Tuning a minibinder against a plant sulfhydryl oxidase

A phenylalanine, flanked by a valine and a proline, sits in a loop of our target, a sulfhydryl oxidase from a flowering plant. The site takes in this loop and nearby helices bearing several arginines.

Target sequence: MTPPISNPKISSTTREFYGSAGPVTKEGLGRATWTFLHTLAAQYPDNPTRQQKKDVKELMSILSRMYPCKECANHFQEILRSNPVQAGSHAEFSQWLCHVHNTVNRSLNKVVFPCERVDARWGKLECEQRACDVLGSTTSFWK

Starting binder, 70 residues: DDIKLDAIGIVKENLPGVKILSIKEYKNEDGLDSFLFEILYKGKYYDVIVTADPEAAYAQGYDYEMIEKN

Structure prediction before any mutation:
Amino acid sequence: MTPPISNPKISSTTREFYGSAGPVTKEGLGRATWTFLHTLAAQYPDNPTRQQKKDVKELMSILSRMYPCKECANHFQEILRSNPVQAGSHAEFSQWLCHVHNTVNRSLNKVVFPCERVDARWGKLECEQRACDVLGSTTSFWK
Amino acid sequence: DDIKLDAIGIVKENLPGVKILSIKEYKNEDGLDSFLFEILYKGKYYDVIVTADPEAAYAQGYDYEMIEKN
Repeated sequence: MTPPISNPKISSTTREFYGSAGPVTKEGLGRATWTFLHTLAAQYPDNPTRQQKKDVKELMSILSRMYPCKECANHFQEILRSNPVQAGSHAEFSQWLCHVHNTVNRSLNKVVFPCERVDARWGKLECEQRACDVLGSTTSFWK
Repeated sequence: DDIKLDAIGIVKENLPGVKILSIKEYKNEDGLDSFLFEILYKGKYYDVIVTADPEAAYAQGYDYEMIEKN
């Protein structure tokens, strides 16, 4: 008989939502962070503006300094030094992020993902039935 | 998004030259999509299990286990 399963994930249920006051694990924080970053990359424009390129590069830099795990942040900084952000297009940034993600996973003895499939694995934010859209279609974050 | 294709890609990316002998899809004890691969790799037979959790799993959403059959 398996023991009762506590909710290790943050959930939208009322009780689990308020119970999220408990500390997240380093693995849980990592999962949430990579989900955010890959969703950002999925929505990153094919032809980004100069400001958009600057913003995403700055975001990576700030993240590497402020990530709430000092050991993790220092490791990410070293990876960024070896793998400068590539933000010239959606495809370039998505591929760069996938390869950086794989570099982190190798250092943790985790499997790597085939980056030719990154766009199949990671999509834009799902906006069901106009929940995120004023005009009746999914809204691009990077307008 | 075909999670089976992702799982196949993961096995091939991490085991260059692998021969995939069979693939069985099932739900694991947590209700997550899992793929059991029987493989031949560097002259030995293995079971490889790839598990997908697109919402809550670790980075990129897949877990991986590899067990020599002999």

All structures and binding effects here are computed, and experiments could tell a different story. Each step mutates the current lead and is compared with it; at first, that lead is the starting binder.

Step 1. I10Q puts a polar amide in the binder's first helix. The starting binder has no reliable docked position, so no contacts can be assigned to I10. The predicted effect is negative. The mutant has no reliable position either, which leaves the cause open.

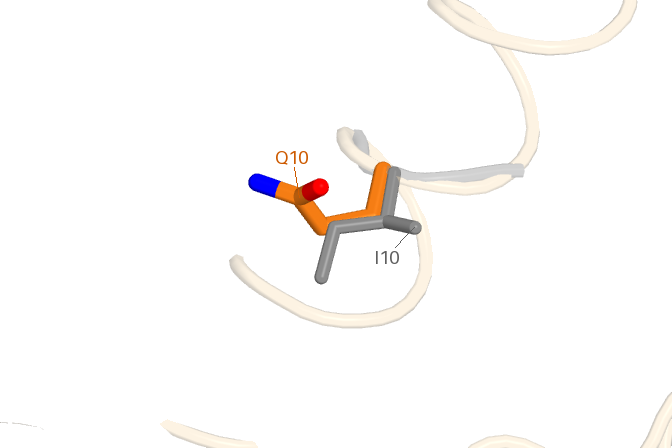
I10Q, with no target residue near enough to draw; in the close-ups, old side chains are gray, new ones orange and target residues blue. Here and below, any dashes link polar atoms that lie close in one sampled model; the text goes by what most predictions agree on, which may be fewer bonds.

Step 2. A56Y/Q60F adds two aromatic rings to a binder loop, at positions with no known partners. Predicted binding is about unchanged. The placement stays uncertain, so the extra hydrophobic surface brings no evident benefit.

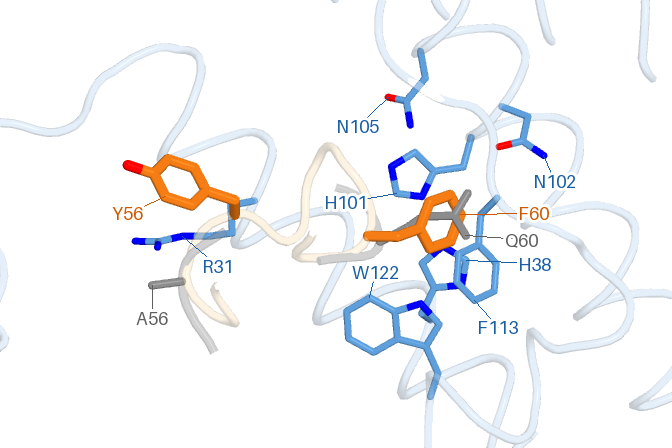
A56Y/Q60F with target residues including R31, H101, F113 and W122.

Step 3. I10R gives the same unplaced helix isoleucine a positive charge. The mutant is predicted to bind worse. It still does not dock convincingly, but two polar replacements falling behind suggest that hydrophobic character matters here.

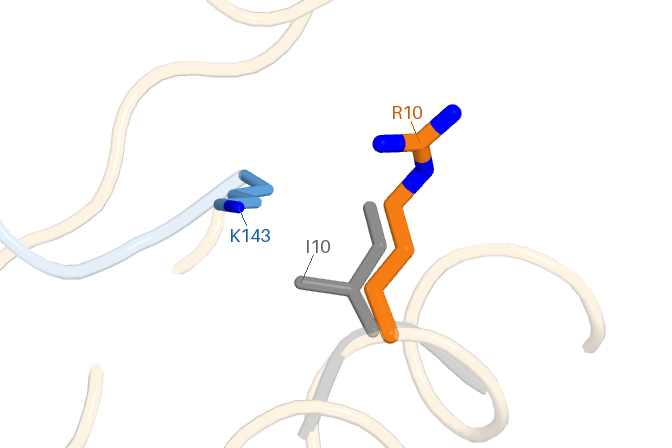
I10R with target K143.

Step 4. N14L exchanges an amide in the first helix, its partners unknown, for a similarly sized hydrophobic group. It comes out behind in the prediction. No dependable contacts emerge to explain why.

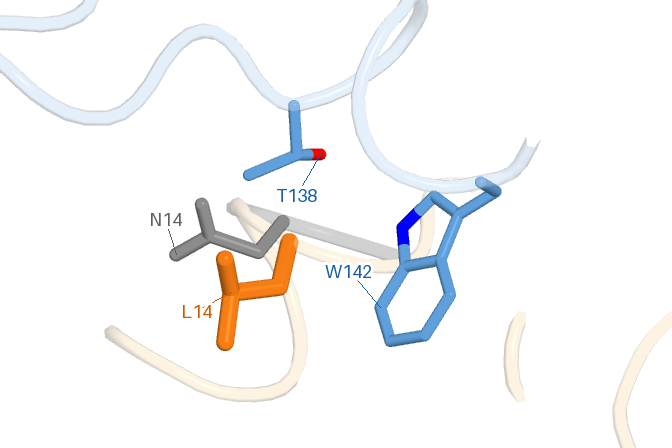
N14L with target T138 and W142.

Step 5. N14F tries an aromatic ring in place of that asparagine. This too is predicted to impair binding, and the complex remains ill defined. Leucine and phenylalanine both lack side-chain hydrogen bonding, which may be what the position needs.

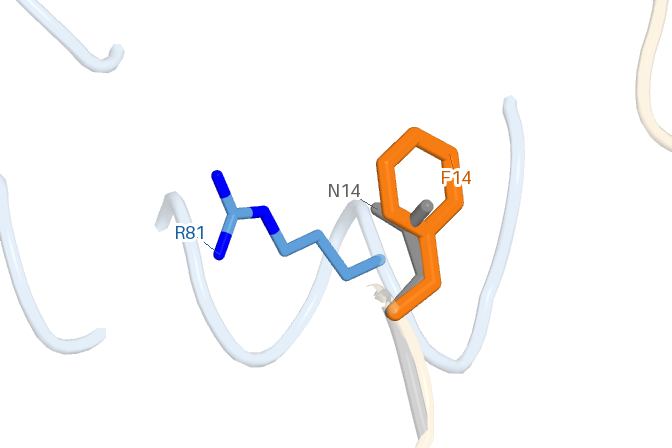
N14F with target R81.

Step 6. E13L removes a negative charge from the first helix, where the glutamate has no established contact. The prediction is essentially level. With the binder still unsettled, trading this charge for a hydrophobic group is evidently not enough in itself.

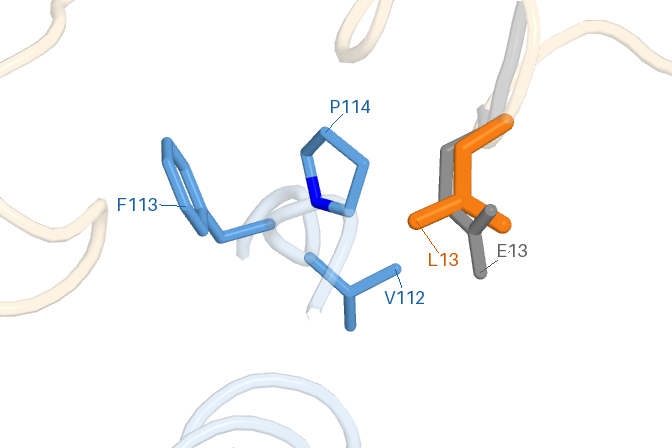
E13L with target V112, F113 and P114.

Step 7. D6Y replaces another unplaced acid of that helix with a large aromatic residue. It is expected to reduce affinity. No trustworthy arrangement appears, so either the lost charge or the added bulk could be responsible.

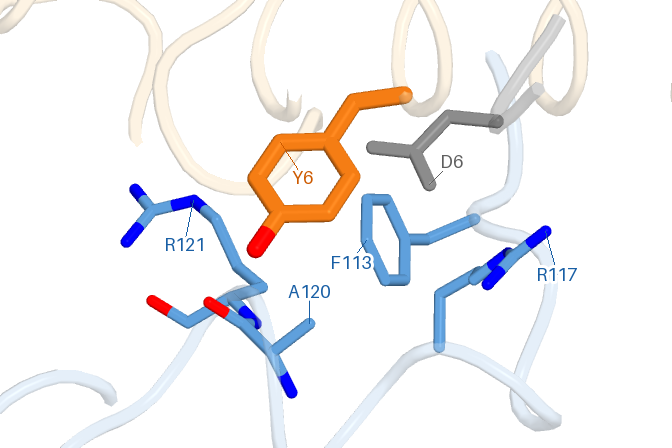
D6Y with target F113, R117, A120 and R121.

Step 8. E13M/G61P puts methionine in the helix and a rigid proline in place of a loop glycine; neither original has defined contacts. The pair comes out behind in the prediction, again without a settled position. Proline may strain the loop, but the two effects cannot be separated.

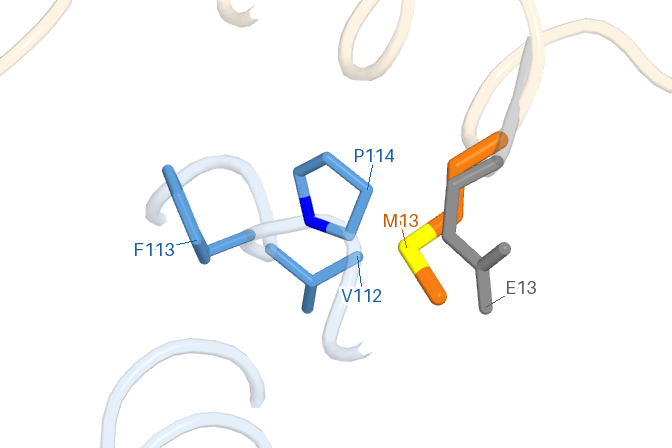
The E13M mutation with target V112, F113 and P114.

Step 9. Q60F now replaces the loop glutamine alone, still with no known contacts to lose. The predicted effect is neutral. F60 does find a defined place against target C98, H101 and F113, with a backbone hydrogen bond to R121. A plausible set of contacts does not guarantee a gain, and the starting binder remains the current lead.

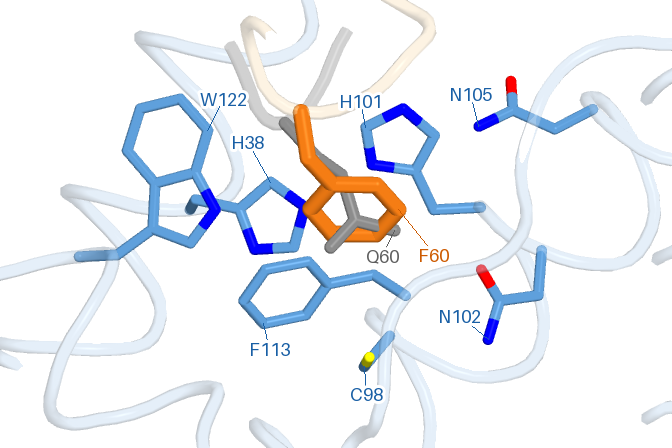
Q60F with target residues including C98, H101, F113 and W122.

Step 10. E13V puts a short, branched side chain at the unplaced helix glutamate. The mutant is predicted to bind far better and becomes the current lead. The binder now docks with confidence, V13 resting on target V112 and P114. Since leucine made no difference, the likely reason is shape: compact valine may fit this nonpolar patch more snugly than a longer chain.

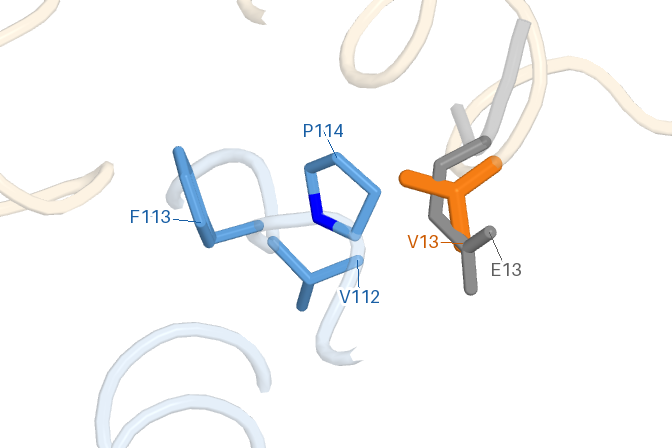
E13V with target V112, F113 and P114.

Step 11. A59N enlarges a loop alanine that lies against target V111. The predicted effect is strongly negative, and the binder loses its defined position. Probably a larger, polar amide is a poor neighbor for valine where a methyl group fits.

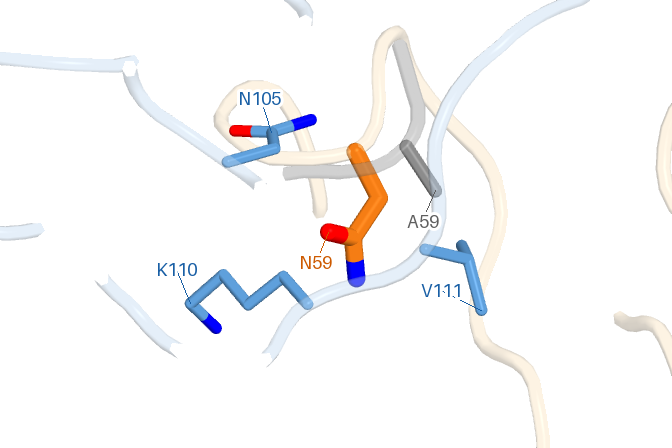
A59N with target N105, K110 and V111.

Step 12. Y58D swaps a loop tyrosine, which leans on target K110, for a short acid. It is expected to enhance affinity and joins E13V in the current lead. D58 forms a salt bridge with K110, touches R31 and makes backbone hydrogen bonds to H101 and N105; binder E55 gains a backbone hydrogen bond to R31. An acid suits these basic neighbors, and removing the ring may also let the loop settle closer.

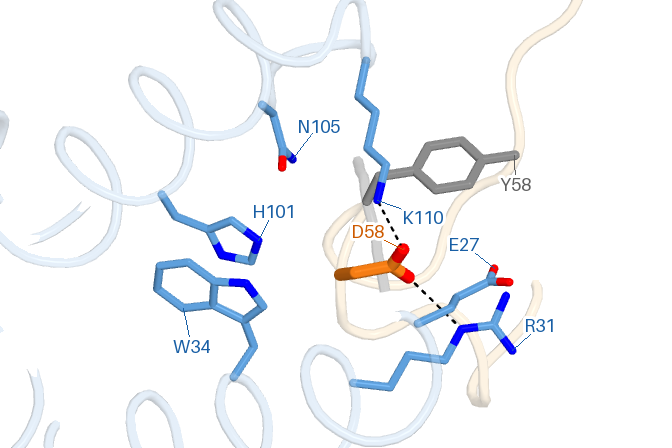
Y58D with target residues including R31, H101, N105 and K110.

Step 13. A57W puts the largest side chain on a loop alanine that touches target R31. The mutant is predicted to bind worse. W57 meets the same arginine and gains no new partner, so its bulk may simply crowd the loop.

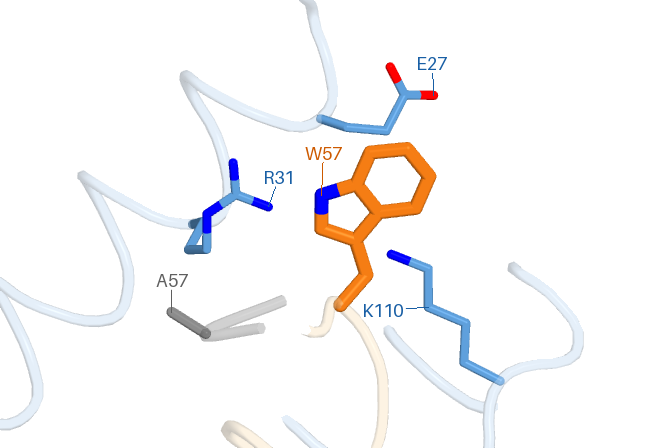
A57W with target E27, R31 and K110.

Step 14. D58T removes the acid that pairs with target K110, touches R31 and has backbone hydrogen bonds to H101 and N105. Predicted binding holds about steady, and the lead keeps D58. T58 only lies against K110, while binder Q60 gains contact with W122. The salt bridge thus appears dispensable, and step 12 may owe more to replacing tyrosine with something small and polar.

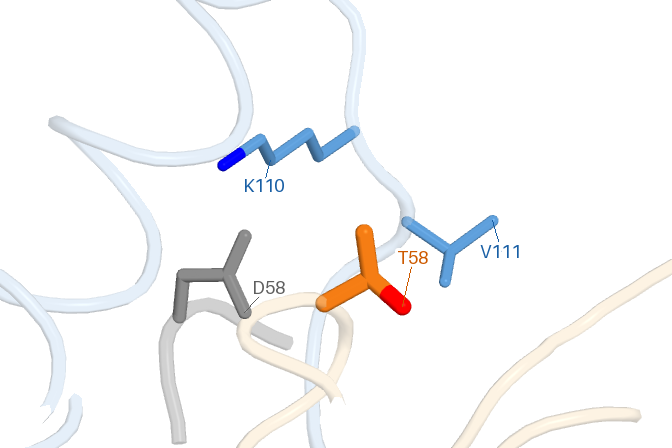
D58T with target K110 and V111.

Step 15. A57I tries a branched side chain at the alanine beside target R31. It comes out far behind in the prediction. I57 still touches R31, and binder D58 and Q60 even gain packing with K110 and W122, so the contacts do not explain the drop. Branching next to the backbone may restrict this loop more than tryptophan does.

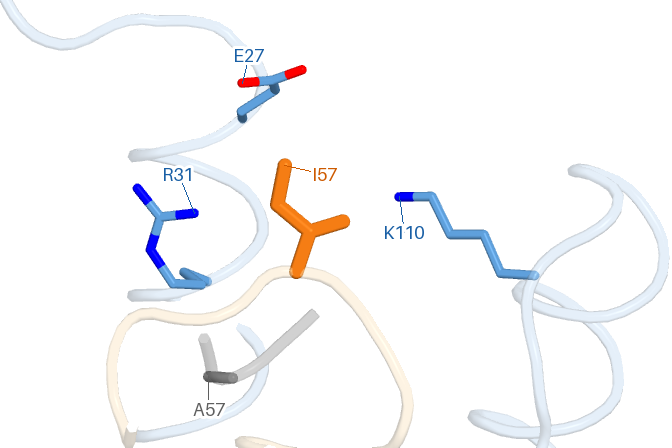
A57I with target E27, R31 and K110.

Step 16. A56S adds a hydroxyl to a loop alanine that only grazes target R31. The prediction hardly moves, and the lead stays as it is. Binder D58 gains packing with K110, but S56 remains just as peripheral, which probably explains the tolerance.

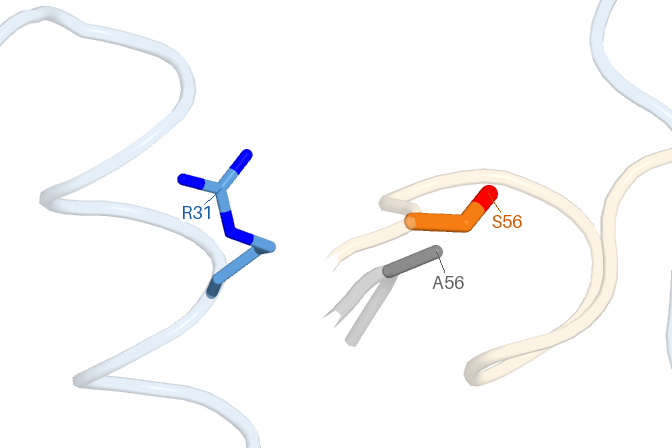
A56S with target R31.

Step 17. A57G/Y64F removes the loop methyl that touches target R31 and the hydroxyl of a fourth-strand tyrosine that rests on V111. The pair is predicted to improve binding greatly, and both mutations enter the current lead. G57 has no lasting contact, while F64 stays on V111. Binder I10, D58 and Q60 gain packing with P114, K110 and W122 respectively, and D6 loses its packing with R117. Glycine may relax the loop and phenylalanine may suit the nonpolar valine better, but neither is tested alone.

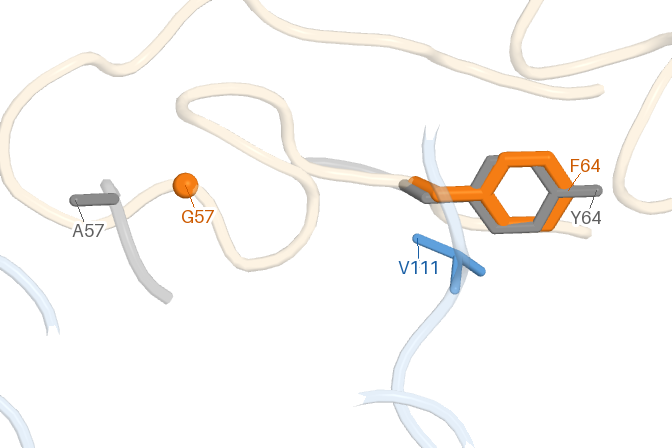
A57G/Y64F with target V111.

Step 18. E55M/Q60A changes two loop residues. E55 has a backbone hydrogen bond to target R31; Q60 lies against H101, F113 and W122, with a hydrogen bond to W122 and a backbone one to R121. The pair is expected to reduce affinity sharply. M55 touches target R15 instead, and A60 keeps only F113 and the R121 bond. Binder I10 also loses P114, and D58 its bond to N105. Truncating the well-connected glutamine is a plausible cause, though E55M may share the blame.

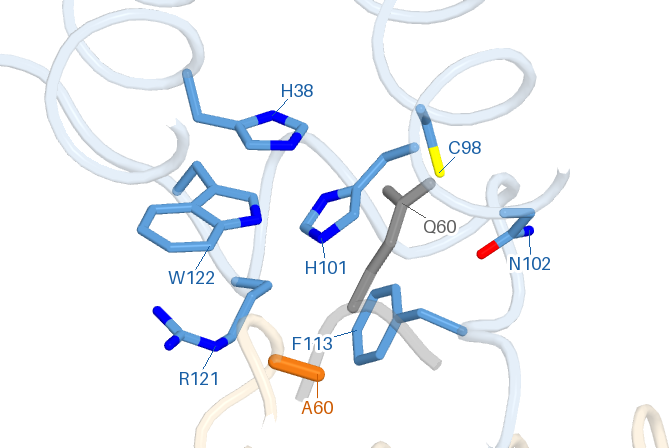
The Q60A mutation with target residues including H101, F113, R121 and W122.

The best design is the lead from step 17, carrying E13V/A57G/Y58D/Y64F. It has a confidently modelled interface and is predicted to bind far better than the start.

Final binder: DDIKLDAIGIVKVNLPGVKILSIKEYKNEDGLDSFLFEILYKGKYYDVIVTADPEAGDAQGYDFEMIEKN

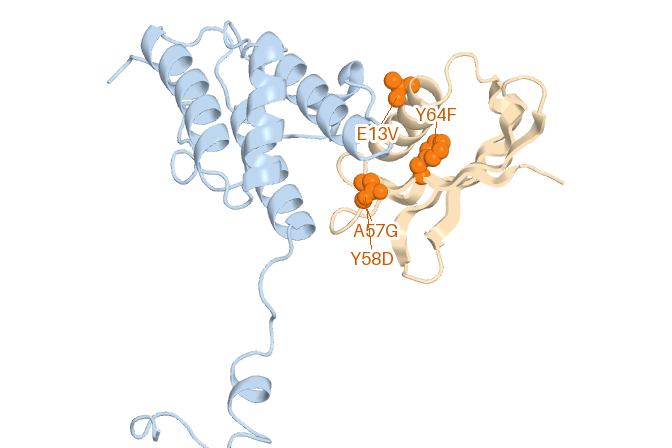
The final complex, target in pale blue and binder in pale orange, with side chains that differ from the start as orange spheres.

The predictions favor a binder that covers the target's nonpolar loop from V111 to P114. On the binder's first helix, that means compact V13 against V112 and P114, hydrophobic I10 against F113 and P114, and N14, whose amide hydrogen-bonds to the backbone of V112. D6 touches F113 and forms a salt bridge with R117, which D2 and L5 also contact. From the binder's loop and fourth strand, small A59 and aromatic F64 meet V111, while Y62 meets F113. Q60 reaches H101, F113 and W122, and phenylalanine offers no predicted advantage there in the starting binder.

Near target R31 and K110, the predictions favor small binder residues: glycine at 57, as tested alongside F64, and aspartate or threonine at 58. They argue against polar replacements for I10, hydrophobic ones for N14, tyrosine at 6, bulky or branched residues at 57, asparagine at 59, and giving up E55 and Q60 together.